Scientist: The target is the twitching motility protein PilT from the PVC group: MAGGFPVRLLLDTSAVLHLAAGSLPPQATDVLRAGTPATISPVTPWELAIKVKGGKLTLPLPPLEYVISLTNRYRLAFSPASLDAPLLCAAADLPLIHRDPFDRILVATAIREQFAIVTPDRTIGSYPGVTTVW

The starting binder is: METEREKEYERKFKRFEKKNKKEILSKDNKKLQKTFRKFLKEVAGDNSNDKDFIAEALDVFVKLQKKLRKR

Here is the predicted structure of the unmutated complex.
């Protein structure tokens, strides 16, 4: 087949939690069900672990095991991009539209790897070169 | 992609919640994790260390836990 490649997806942490709960919106659900390649950043288990440690979230598995189980269930991959110093510095250089370091790392990842971001956060879509799905 | 195994796990969750509702709704991570492993053992038996069985049990547990919180 000589068609174009599907859009590649990067789920933010909120999207991962919605996926697990079965509460993704129809557009995001349809894109995932169509087999669009979907990835999770290592930032997600890190952010979940912080929230669990801080008492803001309870999970039925430890955070890393939880995310790994979801990747197995939904055939997701961790992003091949390492969180290297160039990426982290690129995240720091982003316009101050969104100040959350986790979200800035995801945006920088999406720009470098040309992902569309699955996220409920409309602010993320304001970055030049970023497409969101929700 | 609901399989016959997922439907069976949903039926077993409903029976499990009758005896374990407080534990399923626990805000303590250690208690919740222990409760999930108890559910996993009940539904998967000797397959409780298999990643595919864990993932299916987790999927059922999280979705039905969420639904239970809403009631």
């Amino acid at each position: 087949m000589a068609g174009g490649f599907p859009v590649r997806l990067l789920l933010d942490t909120s999207a991962v939690l919605h996926l697990a709960a079965g509460s993704l919106p129809p557009q995001a659900t349809d894109v995932l069900r169509a087999g669009t390649p979907a990835t999770i950043s290592p930032v997600t288990p890190w952010e979940l672990a912080i929230k669990v440690k801080g008492g803001k979230l309870t999970l039925p598995l430890p955070p890393l095991e939880y995310v790994i189980s979801l990747t197995n269930r939904y055939r997701l991959a961790f992003s091949p991009a390492s969180l290297d110093a160039p990426l982290l510095c690129a995240a720091a250089d982003l316009p101050l539209i969104h100040r959350d370091p986790f979200d800035r790392i995801l945006v920088a990842t999406a720009i470098r790897e040309q992902f569309a971001i699955v996220t409920p956060d409309r602010t993320i879509g304001s970055y030049p070169g970023v497409t969101t799905v929700w | 992609m609901e399989t016959e195994r997922e439907k069976e796990y949903e039926r077993k969750f409903k029976r499990f919640e009758k005896k374990n509702k407080k534990e399923i709704l626990s805000k303590d991570n250690k208690k919740l994790q222990k409760t999930f492993r108890k559910f996993l053992k009940e539904v998967a038996g000797d397959n409780s260390n298999d990643k595919d069985f864990i993932a299916e049990a987790l999927d059922v547990f999280v979705k039905l836990q969420k639904k239970l919180r809403k009631r």

Every structure and binding outcome here comes from computation rather than experiment.

How does the binder edit L32F fare?

Colleague: It underperforms in silico. Phenylalanine meets the same target loop residues as leucine: T58, L59 and P60. Nearby, binder Q33 gains a backbone hydrogen bond to target L61 but loses contact with P62, while binder N29 and K51 lose hydrogen bonds to target L57 and N72. The larger ring may nudge its neighbours out of position.

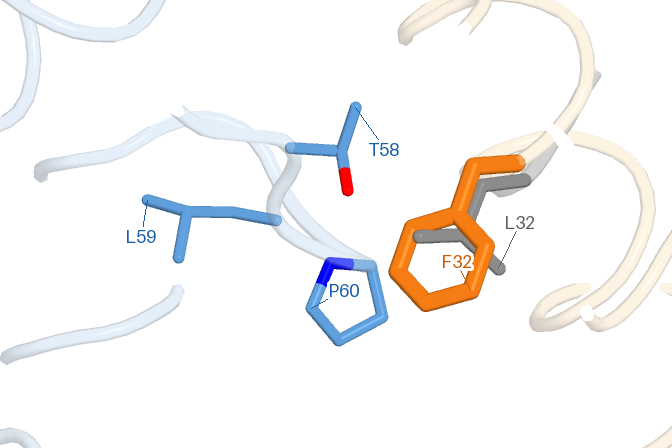
L32F beside target T58, L59 and P60, with the old side chain gray, the new one orange and target residues blue. Each close-up shows one of several predicted models, with close polar atoms joined by dashes; the description keeps to bonds found in a majority of the models.

Scientist: What about N29F, in the same helix?

Colleague: The modelled interaction gets far weaker, and the mutant has no reliable predicted placement. Asparagine rests against target T58 and hydrogen-bonds to the backbone of L57 and L59. A phenyl ring cannot make those bonds, which probably help anchor the loop.

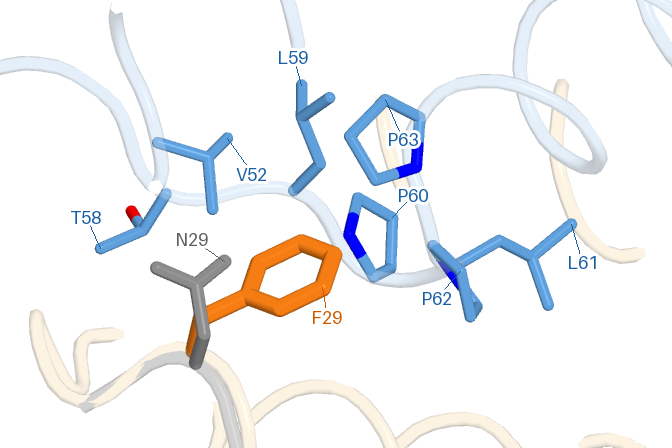
N29F overlaid on the parent's pose, near target T58, L59, P60 and L61.

Scientist: And K66H, in the binder's third helix?

Colleague: That mutant outperforms in silico and becomes the parent. Lysine only grazes target A21, whereas histidine settles against it. A compact, mostly neutral side chain may cover that small methyl group better than a long, charged one.

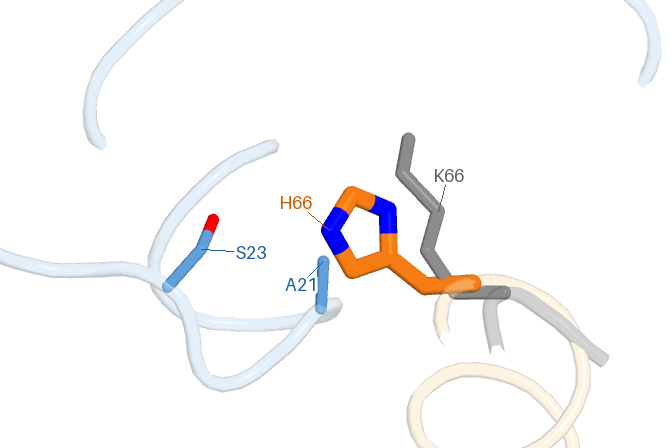
K66H with target A21 and S23.

Scientist: What does K63I do?

Colleague: It weakens the modelled interaction. Lysine lies against target A21 and G22 and hydrogen-bonds to Y74. Isoleucine only brushes those residues and A20, so this spot may favor lysine's reach and polar tip.

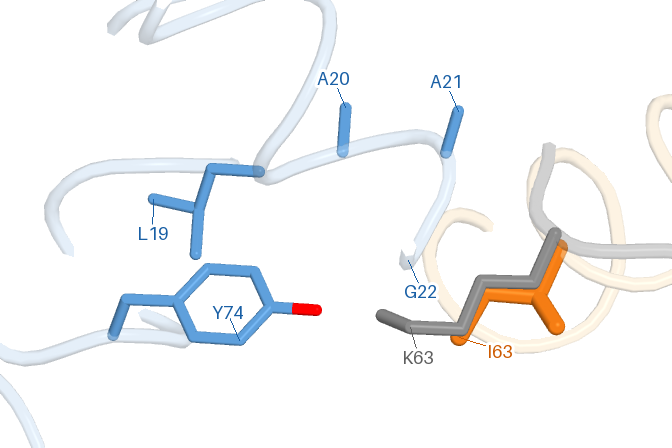
K63I with target A20, A21, G22 and Y74.

Scientist: And leucine there, K63L?

Colleague: It underperforms by a wide margin in silico. The hydrogen bond to target Y74 goes again, leaving faint contact with A20, A21 and G22. Leucine misses Y74 altogether, though that hardly explains the size of the drop.

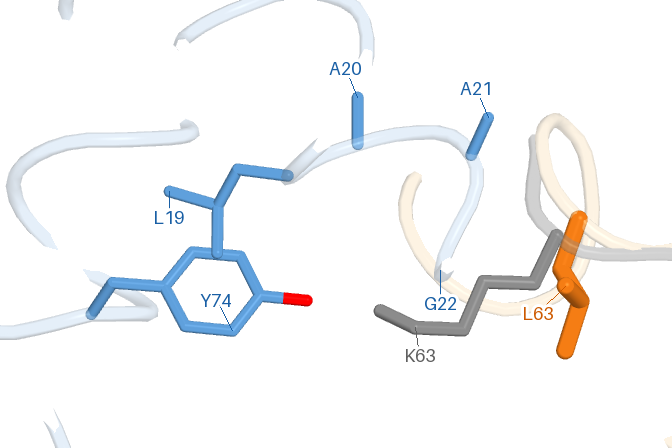
K63L with target A20, A21, G22 and Y74.

Scientist: How about D52L?

Colleague: The modelled interaction is essentially unchanged, so the parent keeps aspartate. Its hydrogen bond to target N72 gives way to a glancing contact. That bond appears to add little, perhaps because water can satisfy both partners about as well.

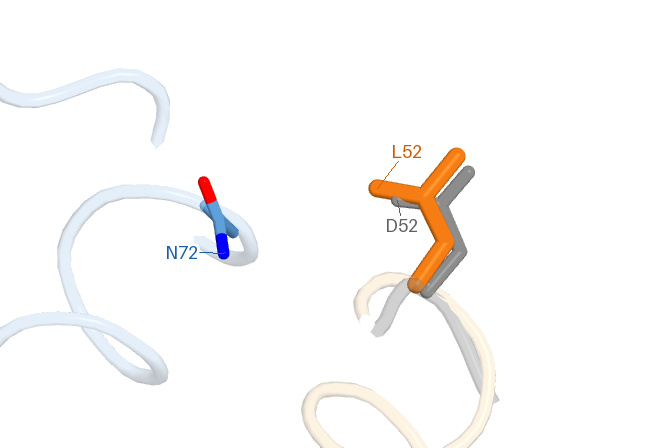
D52L beside target N72.

Scientist: What happens with R69M?

Colleague: It ties with the parent in silico and is not kept. Arginine merely skims target T58, and methionine makes no consistent contact, so there seems little to lose here.

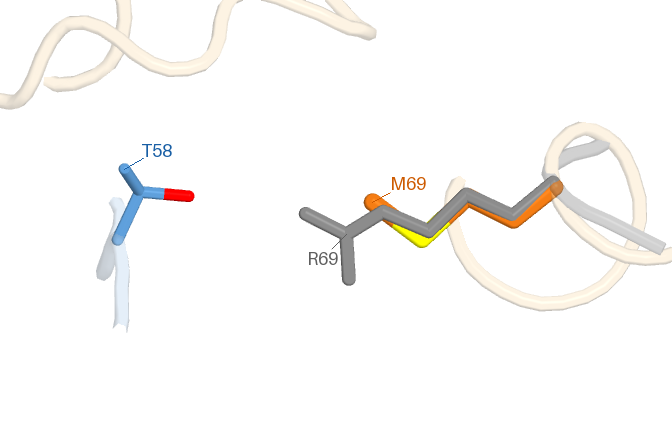
R69M near target T58.

Scientist: And F36A, in the second helix?

Colleague: The modelled interaction weakens sharply. Phenylalanine covers target P60 and L61, while alanine reaches only P60. Removing the ring probably leaves a gap over this hydrophobic patch. Binder D52 also loses its bond to target N72, but D52L suggests that matters little.

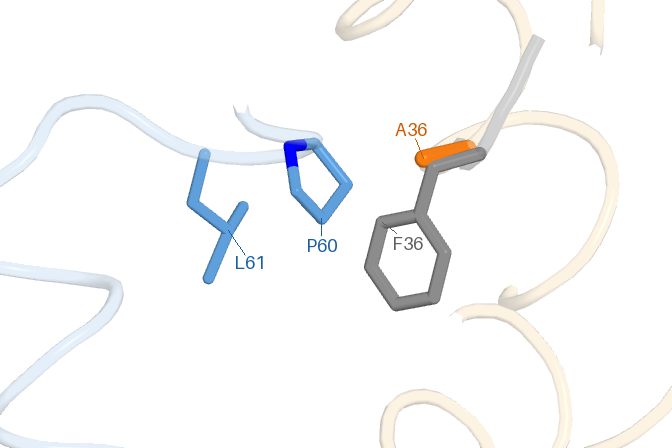
F36A with target P60 and L61.

Scientist: What does E6Q do in the first helix?

Colleague: The mutant holds level in silico, and glutamate stays. Its salt bridge with target R73 becomes a hydrogen bond from glutamine. A neutral polar partner apparently serves about as well as a charged one.

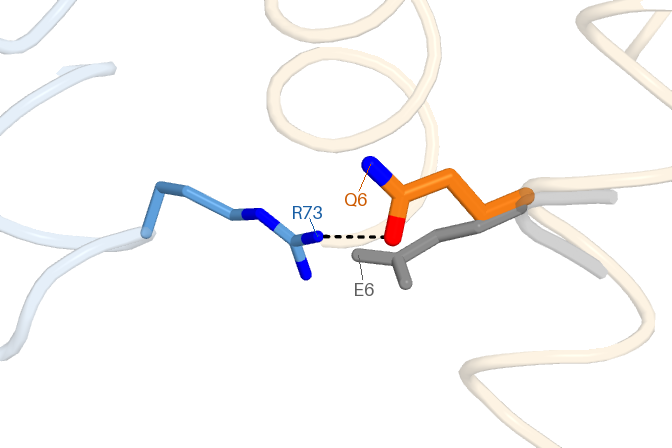
E6Q beside target R73.

Scientist: How does L58I fare?

Colleague: It underperforms heavily in silico. Leucine fits against target P60, L61 and Y66, and isoleucine keeps only L61 and Y66. Binder D59 also stops nestling against target R73, and binder D52 loses its bond to N72. Isoleucine is the same size but branches closer to the backbone, so shape probably matters here as well as hydrophobicity.

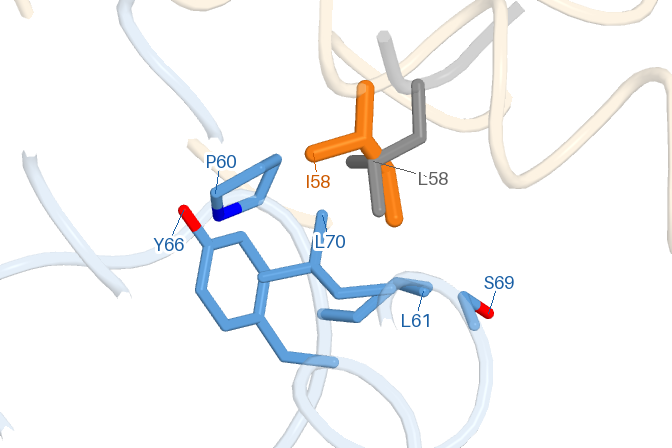
L58I with target P60, L61 and Y66.

Scientist: And F61M?

Colleague: The modelled interaction becomes much weaker. The binder's phenylalanine sits against target P60, which methionine scarcely reaches. Aromatic faces pair well with proline rings, and a flexible chain is probably a poor substitute.

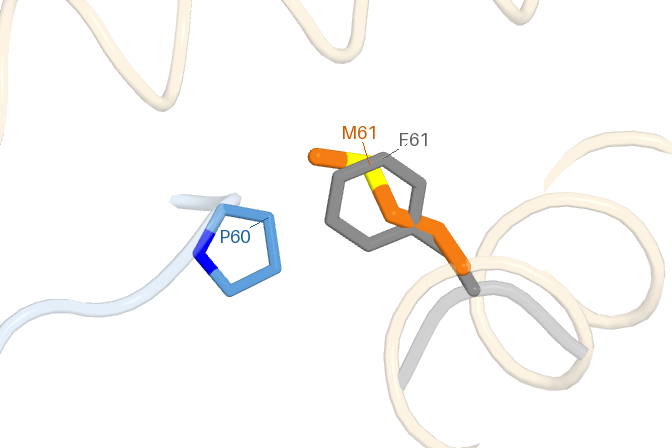
F61M beside target P60.

Scientist: What about D59V?

Colleague: The modelled interaction gets stronger, and this mutant becomes the parent, retaining K66H. Aspartate contacts target R73, forms a salt bridge with it and hydrogen-bonds to Y74. Valine gives up both bonds and lies snugly against both residues. Elsewhere, binder M1 gains a backbone hydrogen bond to target R73 and binder A55 meets target S69, while binder K63 loses its contact with G22 and its bond to Y74. Valine may suit the arginine's carbon chain and the tyrosine ring while avoiding the cost of burying a charge, though the surrounding shifts could also contribute.

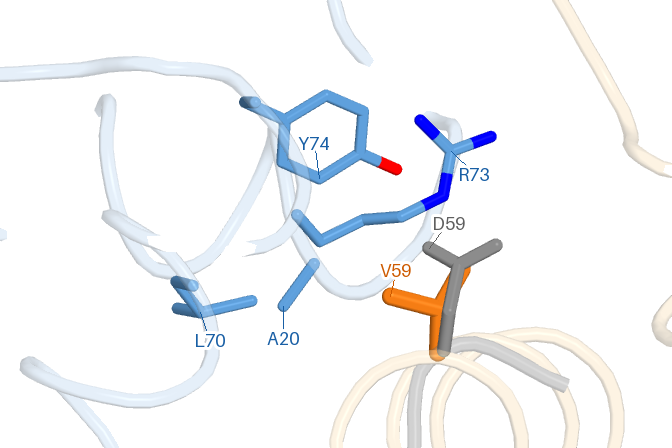
D59V with target A20, L70, R73 and Y74.

Scientist: On that parent, what does K63M do?

Colleague: It underperforms in silico. Lysine and methionine both rest against target A21, so the contacts leave the drop unexplained. The bond to Y74 is already absent in this parent, so it cannot be the whole reason lysine is favored.

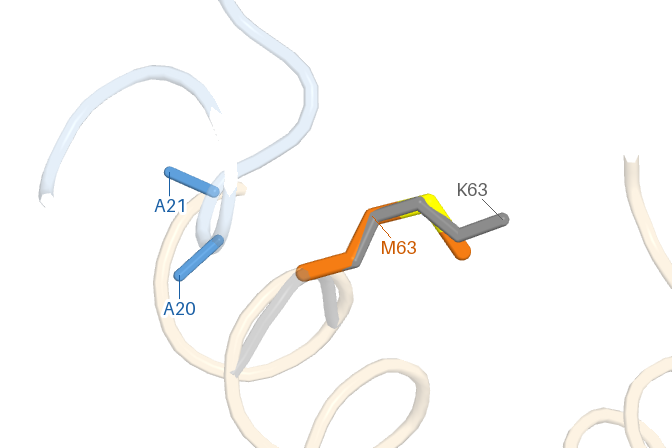
K63M with target A20 and A21.

Scientist: And D28S, in a binder loop?

Colleague: The modelled interaction hardly changes, and the edit is not carried forward. Aspartate and serine both just graze target T58, as expected of a position at the rim.

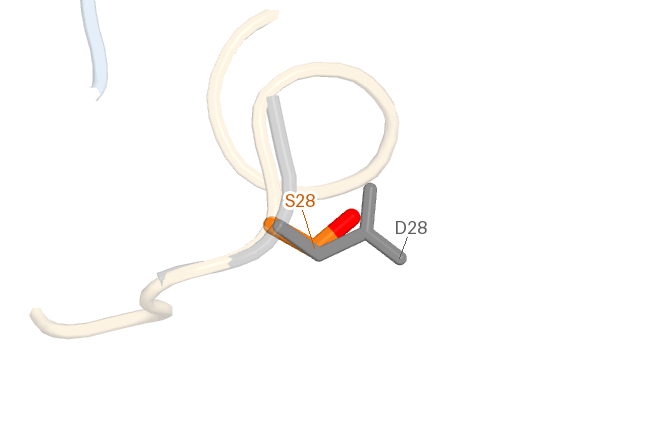
D28S, with no target residue close enough to be drawn.

Scientist: How does D52L fare with V59 in place?

Colleague: Again it matches the parent in silico and is not adopted. Leucine trades the hydrogen bond to target N72 for a light touch, so that bond looks dispensable in both backgrounds.

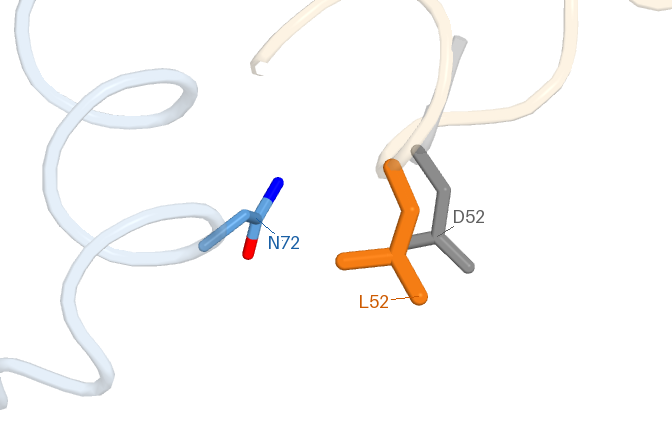
D52L beside target N72 in the binder carrying V59.

Scientist: What about H66V?

Colleague: The two come out about even in silico, so histidine stays. Valine sits against target A21 just as histidine does, suggesting that close contact matters more than the ring's particular chemistry.

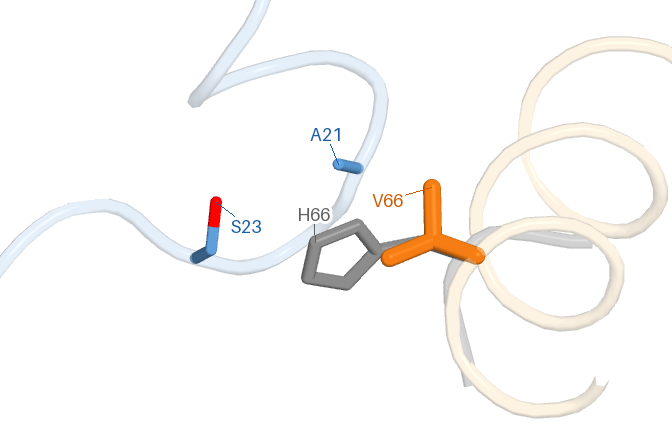
H66V with target A21 and S23.

Scientist: Which design is best overall?

Colleague: The one carrying K66H and D59V. It far outperforms the starting binder in silico, and its interface is predicted with confidence. Its sequence is: METEREKEYERKFKRFEKKNKKEILSKDNKKLQKTFRKFLKEVAGDNSNDKDFIAEALVVFVKLQHKLRKR

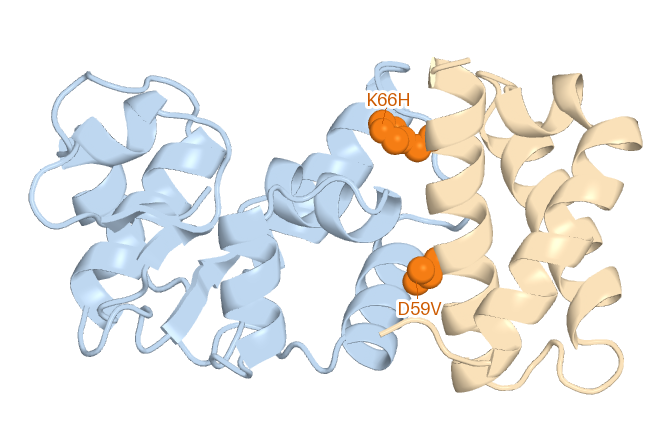
The final complex, with the target pale blue, the binder pale orange and the side chains changed by D59V and K66H as orange spheres.

Scientist: So what does this target want from a binder?

Colleague: The predictions favor a closely fitted hydrophobic surface around target P60 and L61: aromatic rings at binder positions 36 and 61, and leucines at 32 and 58. Beside these, they favor asparagine at binder 29, bonding to the backbone of target L57 and L59.

Against target R73 and Y74, they prefer a small hydrophobic residue, valine, to aspartate at binder 59. Against target A21, they favor histidine or valine at binder 66 and lysine at 63. Binder positions 6, 28, 52 and 69 tolerate the edits tried. Binder Q33, R37, A55 and V62 also contact the target, but their preferences are untested.

The predictions argue against bulky rings at binder 29 or 32, giving up the rings at 36 or 61, isoleucine at 58, and hydrophobic replacements at 63.